# A nanobody against a MoaD/ThiS family protein, step by step

Our target is a MoaD/ThiS family protein from Actinomycetota.

Target sequence: MKVVLRHPTREVEVDGLSTVSSVLKRLDILPDTVLVIRNGELLMSSEHLEPDDVIELRPVISGG

Starting nanobody sequence: EVQLVESGGGLVKPGGSLRLSCAASGFSFNVIAEAWFRQAPGKEREFVSKINRFGNILYADSVKGRFTISRDNAKNSLYLQMNSLRAEDTAVYYCARFEAKGDKGKEIWGQGTLVTVSS

Modelled complex:
Amino acid sequence: MKVVLRHPTREVEVDGLSTVSSVLKRLDILPDTVLVIRNGELLMSSEHLEPDDVIELRPVISGG
Amino acid sequence: EVQLVESGGGLVKPGGSLRLSCAASGFSFNVIAEAWFRQAPGKEREFVSKINRFGNILYADSVKGRFTISRDNAKNSLYLQMNSLRAEDTAVYYCARFEAKGDKGKEIWGQGTLVTVSS
């Protein structure tokens, strides 16, 4: 699947994984540091992913 | 800035019902999802339910069939109807909103409302 990381925008390919949490672990990304979005929808860590999905990782900002 | 204020928590006997409300105020960015989480004493915060901007809903398995999430866009409010409450539902319940801002994401959390289920 394609993973689009933001700030700055870049793409990586991740194959052979089926959950949000497994993709973040492969990329060495702490779950609390990003929002994971597929087609405008926020995904929880346990949610299932398909091989042709495109997910977007937006770094989380805190406080105004 | 968006502020979230939960209400409706309290003490209820097992089998009872409560309806939680979450009022949002202030300026919003692009809202991706709105959600309920809860944190029981001595446990990590856990997901309860979410509704996305398209109206798609997800529930944690532990609350399916007993809890119902809904949103009133005119009132800028999120609700959680909790039925058939059990002792294990005792927790502080948090309303959350997730927004896109530029190329980043923003998490907004309320202060929480305590729900105690005890005989």

Nothing here comes from a binding experiment; every structure and every outcome is a prediction.

## CDR2 and the target's L42 to E47 loop

We begin with two mutations in the binder, K50Y and L58F, numbered sequentially along the chain. Together they may render it far less potent at binding than the starting design, our first incumbent. In that design, binder K50 forms a salt bridge with target E47, hydrogen-bonds to the backbone of target L42 and lies against target M44, while binder L58 rests on the same E47.

The variant has no reliable pose, so we cannot read its contacts. Tyrosine cannot supply lysine's positive charge, which makes K50Y the natural suspect, but the mutations come together and we cannot divide the blame. We keep neither.

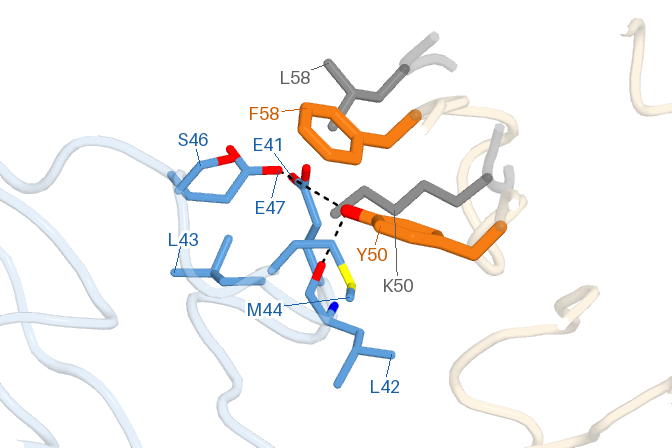
K50Y and L58F beside target L42, M44 and E47, with old side chains in gray, new ones in orange and target residues in blue. In every panel, a dashed line is a polar contact in that particular model; only those that persist from model to model count as bonds in the text.

## CDR3 and the target surface around R58

Our next step is G105Y, and with it the binder's predicted hold on the target loosens drastically. In the incumbent, binder G105 pairs its backbone with the backbones of target P59 and I61. Such hydrogen bonds bring two chains very close, so there is probably no room for an aromatic ring. No dependable pose emerges for the variant, and we drop it.

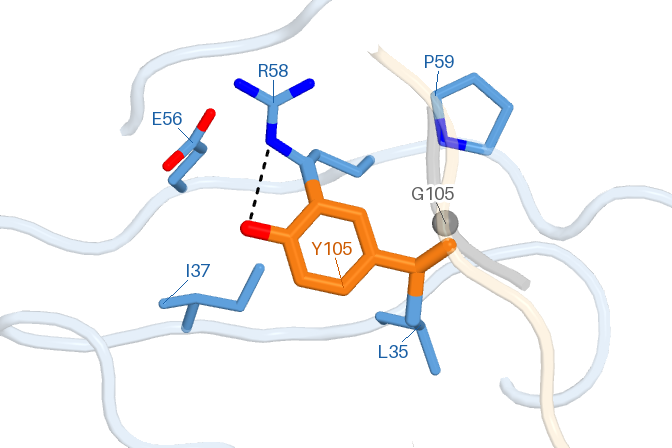
G105Y, shown with target L35, I37, R58 and P59.

At the same position, G105R presumably makes the binder far inferior to the incumbent at binding. Again, the backbone pairing gives way to a complex that cannot be placed with confidence. Arginine is flexible and charged where tyrosine is stiff and neutral, so the likely problem is what they share, their size. Glycine stays.

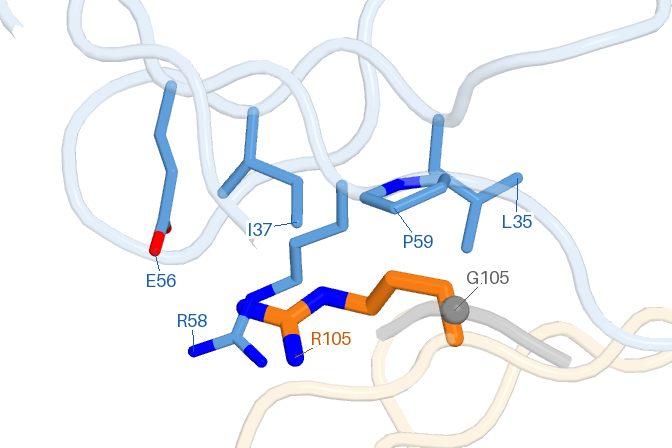
The G105R variant laid onto the earlier design's pose, near target L35, E56, R58 and P59.

Now take E99F, which may leave the binder much less potent than the incumbent. Binder E99 only grazes target L35, and the phenylalanine variant has no trustworthy pose, so the contacts do not explain a loss this large. Perhaps the glutamate matters to the shape of CDR3. The starting design remains our incumbent.

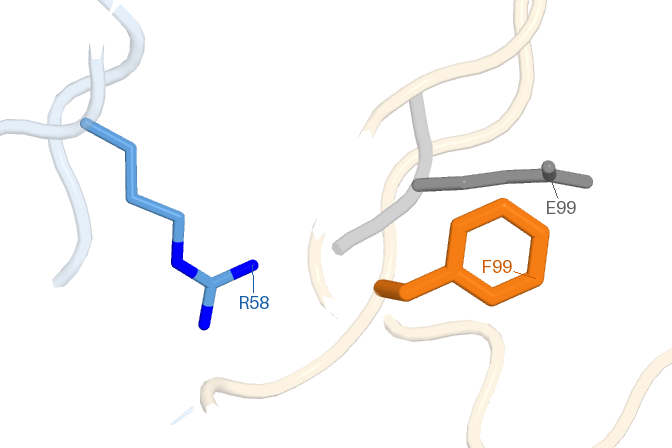
E99F, shown with target R58.

The next step pairs N52G in CDR2 with A100L in CDR3, and the modelled hold on the target tightens. Binder A100 scarcely reaches target R58, whereas leucine packs against it. Remember that arginine has a hydrocarbon stem below its charged tip, a reasonable partner for a nonpolar side chain.

Meanwhile, binder position 52 gives up most of its contact with target E41, and binder F54 and N56 now lie against that glutamate. Binder L58 picks up target M44, while binder E107 slips off target L35. The gain could come from the leucine, from CDR2 settling differently, or from both. We carry both mutations forward in a new incumbent.

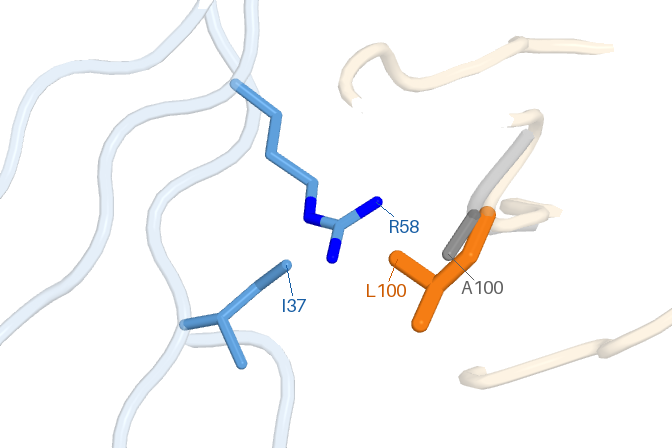
A100L, shown with target I37 and R58.

Following that with L100H presumably makes the binder inferior to the new incumbent. Histidine still lies against target R58, but binder K104 loses its packing with target P59. It seems that reaching the arginine is not enough, and a polar ring may fit this spot less well than an aliphatic branch. We keep leucine.

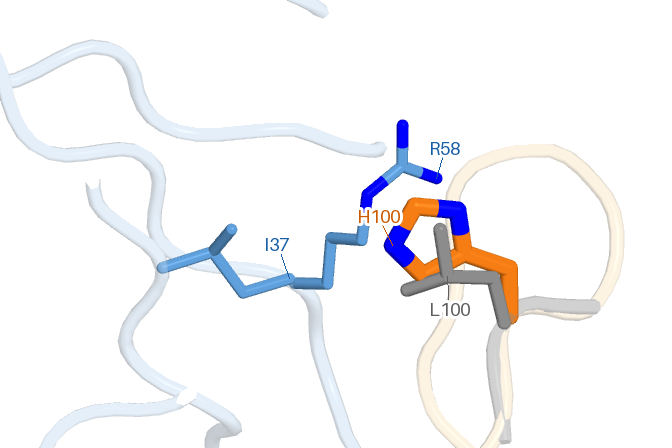
L100H, shown with target I37 and R58.

## The hydrophobic patch around target L35

Next comes G105A, which may leave the binder about as potent as the incumbent. The backbone hydrogen bonds to target P59 and I61 survive, and the new methyl group touches target L35. Set beside tyrosine and arginine, though those are tried on the starting design, this suggests space for a very small side chain. The extra contact brings no clear benefit, so glycine stays.

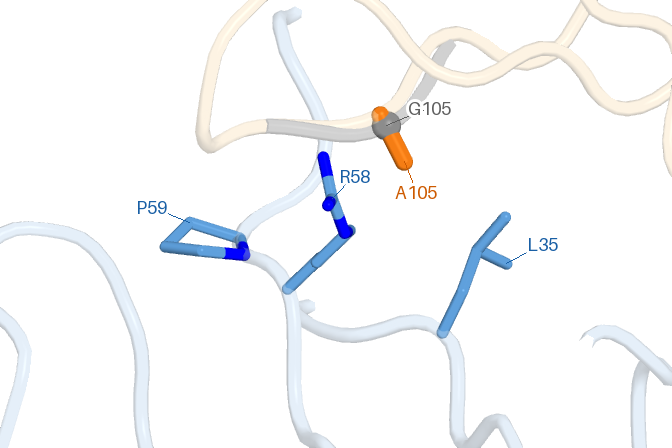
G105A, shown with target L35, R58 and P59.

With F98L, the binder's computed grip loosens. Binder F98 spans target L35 and L42, covering both leucines with its broad ring. A leucine in its place only brushes those residues and target M44, and the binder adopts a different pose. Both side chains are hydrophobic, so we infer that size and shape count here too, and we retain phenylalanine.

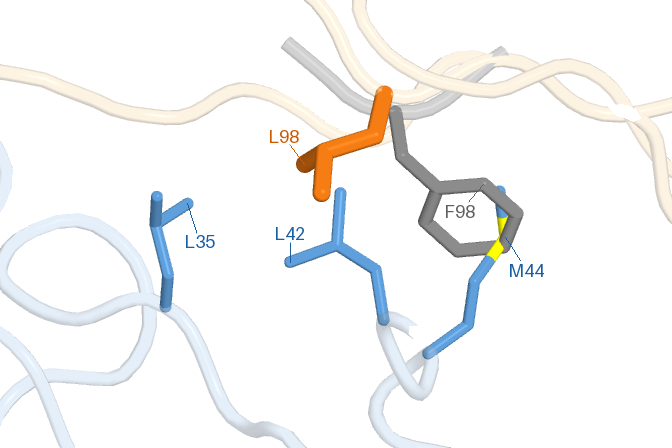
F98L near target L35, L42 and M44, with the old binder laid onto the new pose.

In terms of binding, E107I presumably makes the design superior to the incumbent. Binder E107 rests on target V60, while isoleucine lies against both V60 and target L35. A carboxylate is costly to shield from water beside nonpolar groups, so a hydrocarbon plausibly suits this patch better. Binder K101 loses its contact with target I61, but the balance is favorable, and E107I joins the incumbent.

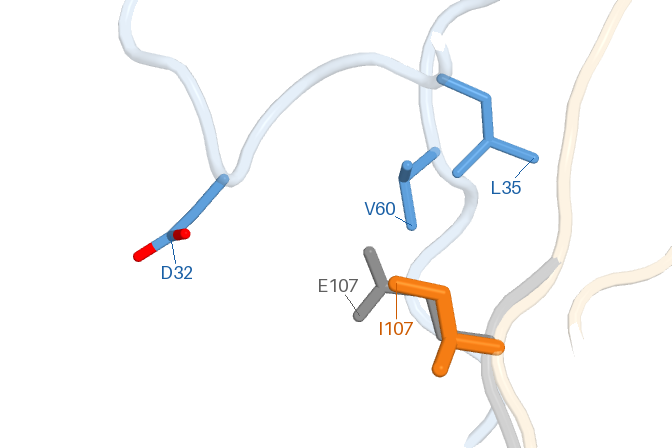
E107I, shown with target D32, L35 and V60.

## The target's I37 to L42 stretch and its surroundings

Back in CDR2, N56K may leave potency about where the incumbent has it. Binder N56 packs against target E41 and hydrogen-bonds to it. You might expect lysine to make a salt bridge there, but the model puts it near target R38, another positive charge. The contacts do not explain why that exchange costs so little. We stay with asparagine.

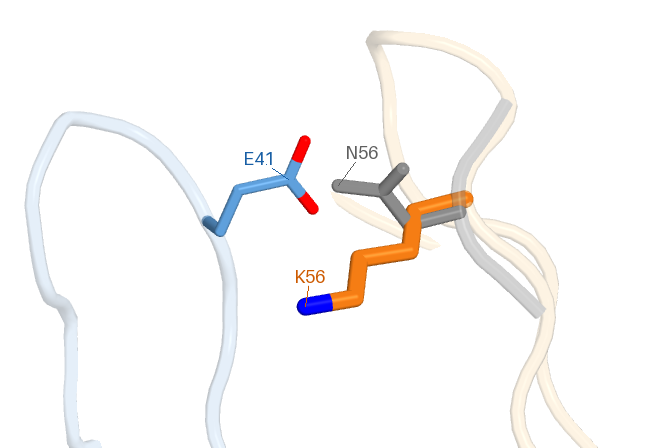
N56K, shown with target E41.

With I32W in CDR1, the predicted hold loosens sharply. Binder I32 sits against target I37 and L42. Tryptophan keeps the first but trades the second for target G40, and over in CDR3, binder K106 comes away from target I61. A likely reading is that the indole is too bulky and disturbs how the binder sits. Isoleucine remains.

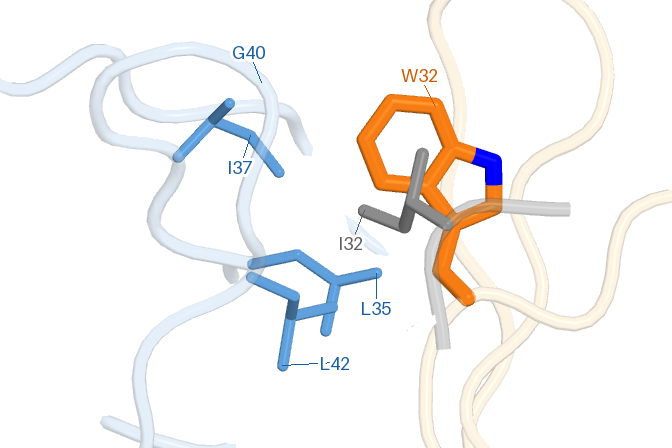
I32W, shown with target L35, I37, G40 and L42.

The pair A33M and D103E presumably yields a poorer binder than the incumbent. Binder A33 touches target L42; methionine keeps that contact and extends to target M44, which binder L58 then no longer packs against. At binder position 103, glutamate still rests on target H7, but its hydrogen bond moves from H7 to target T9. Binder K101 also regains target I61.

So new contacts need not add up to a better prediction. Either longer side chain could be responsible, and we take neither forward.

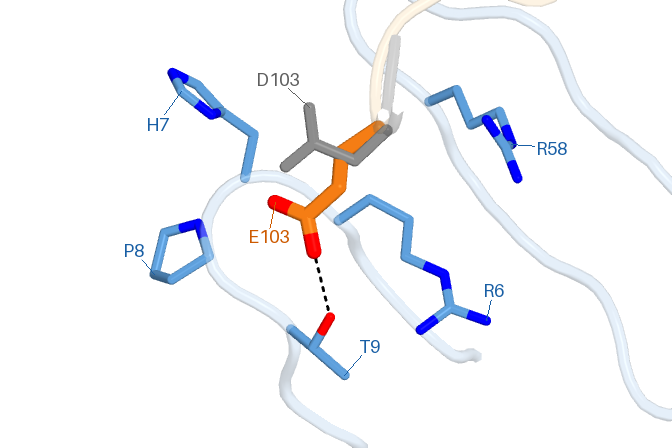
D103E, shown with target R6, H7, P8 and T9.

Trimming a side chain with I107V may leave the binder as potent as the incumbent. Valine only skims target L35 and V60, where isoleucine packs against both, and binder K101 recovers its contact with target I61. This hints that the earlier gain at binder position 107 owes more to replacing the charge than to close packing. With no clear advantage for valine, we keep isoleucine.

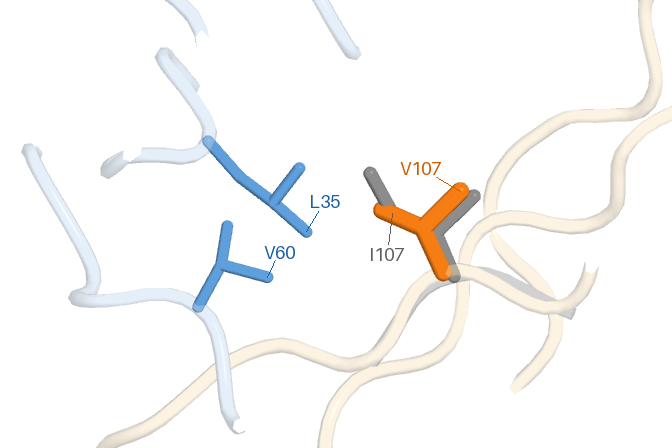
I107V, shown with target L35 and V60.

With F54R, the expected hold on the target is essentially unchanged. Binder F54 leans on target E41. Arginine does too, and adds a salt bridge and a backbone hydrogen bond with that glutamate, plus a hydrogen bond to the backbone of target N39. However, binder N56 loses its own hydrogen bond and packing with target E41. The gains and losses may simply cancel, and phenylalanine stays.

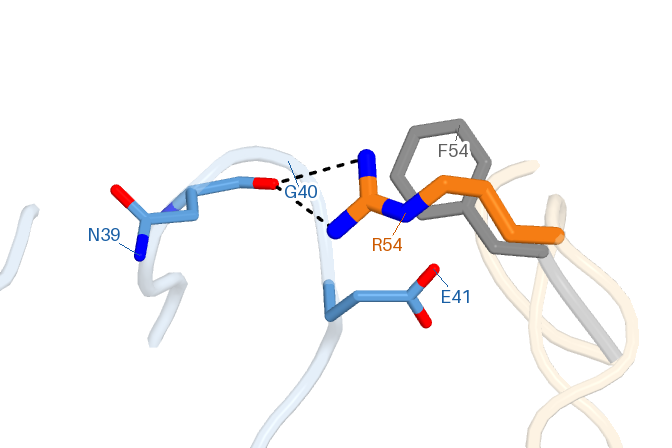
F54R, shown with target N39, G40 and E41.

## The CDR3 tip, by target H7 and I61

Together, D103M and K106L presumably put the binder on par with the incumbent. Binder D103 lies against target H7 and hydrogen-bonds to it, while methionine leaves H7 for target R6. At binder position 106, leucine contacts target I61 just as lysine does. The hydrogen bond therefore looks dispensable in this combination, although one mutation could be offsetting the other. The incumbent stands.

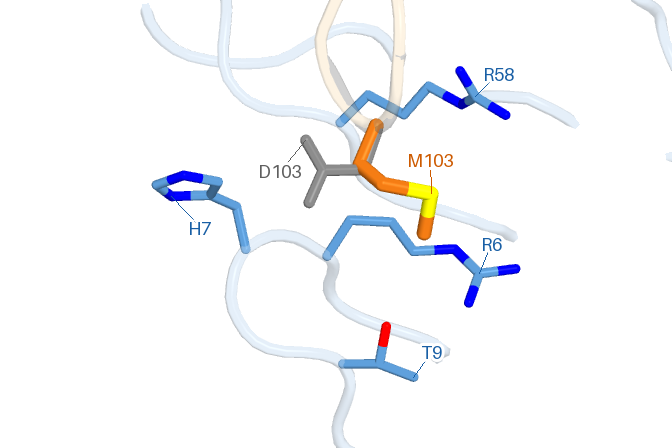
D103M, shown with target R6, H7, T9 and R58.

Combining A33S with D103P may render the binder less potent than the incumbent. Serine still touches target L42, but brings a hydroxyl to a nonpolar neighbor. Proline loses the hydrogen bond to target H7 and makes only glancing contact with target R6, H7, R58 and P59; it also restricts the loop's backbone. Either change might account for the decline, and both are set aside.

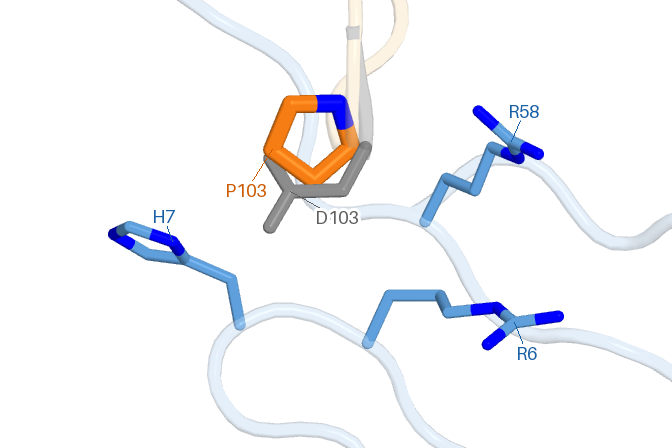
D103P, shown with target R6, H7 and R58.

With K104R, the binder's predicted hold tightens. Lysine and arginine both lie against target H7, P59 and I61, but the variant adds a backbone hydrogen bond with target R58. Nearby, binder K101 takes over from binder K106 against target I61.

The starting design makes that same hydrogen bond with lysine, so it is not unique to arginine. Perhaps the broad, flat guanidinium group helps the loop settle into a position that restores it. K104R enters the incumbent.

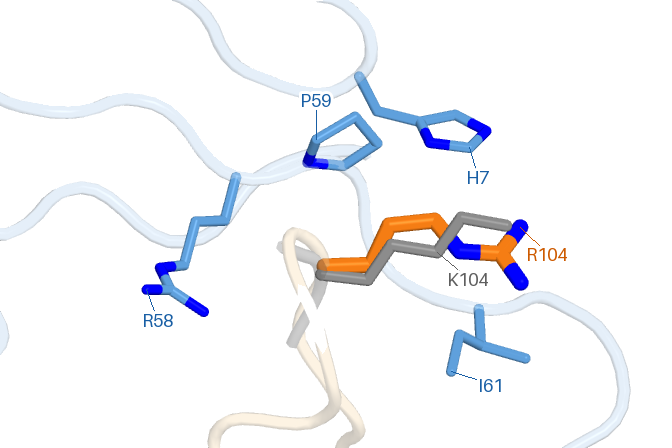
K104R, shown with target H7, R58, P59 and I61.

## The interface as a whole

The best design of the series carries N52G, A100L, K104R and E107I. It is predicted to bind far better than the start, and its interface is modelled with confidence.

Final sequence: EVQLVESGGGLVKPGGSLRLSCAASGFSFNVIAEAWFRQAPGKEREFVSKIGRFGNILYADSVKGRFTISRDNAKNSLYLQMNSLRAEDTAVYYCARFELKGDRGKIIWGQGTLVTVSS

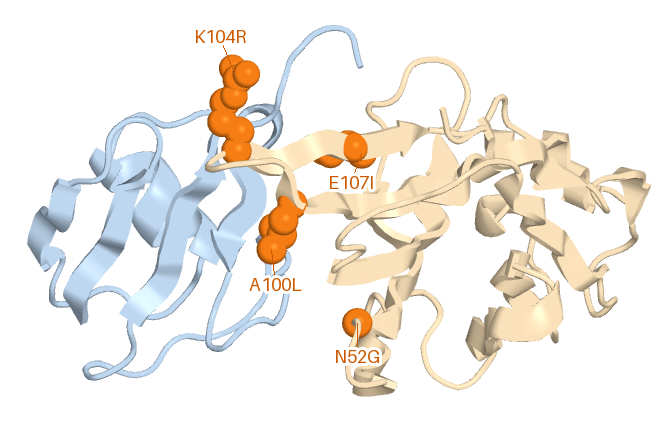
The final complex, with the target in pale blue, the binder in pale orange and the side chains that differ from the start as orange spheres.

So what does this target want from a binder? The predictions favor a CDR3 that pairs its backbone with target P59 and I61, with glycine or alanine at binder position 105. Around that pairing they favor nonpolar side chains on the binder: phenylalanine at 98 across target L35 and L42, leucine over histidine at 100 against target R58, and isoleucine or valine at 107 beside target L35 and V60. Arginine is preferred to lysine at binder position 104.

Elsewhere, the favored designs keep binder I32 against target I37 and binder A33 against target L42. They also keep binder K50 paired with target E47, while binder F37, F47 and L58 gather around target M44. Our evidence for binder positions 33, 50 and 58, like that for glycine at 52, comes only from paired mutations. There is some latitude at binder positions 54 and 56, and possibly at 103 and 106.

The predictions argue against large side chains at binder position 105, tryptophan at 32, phenylalanine at 99, shrinking 98 to leucine and leaving a negative charge at 107. Across these steps, they favor side chains that match the space and polarity of their site, and an added contact alone is no assurance of a gain.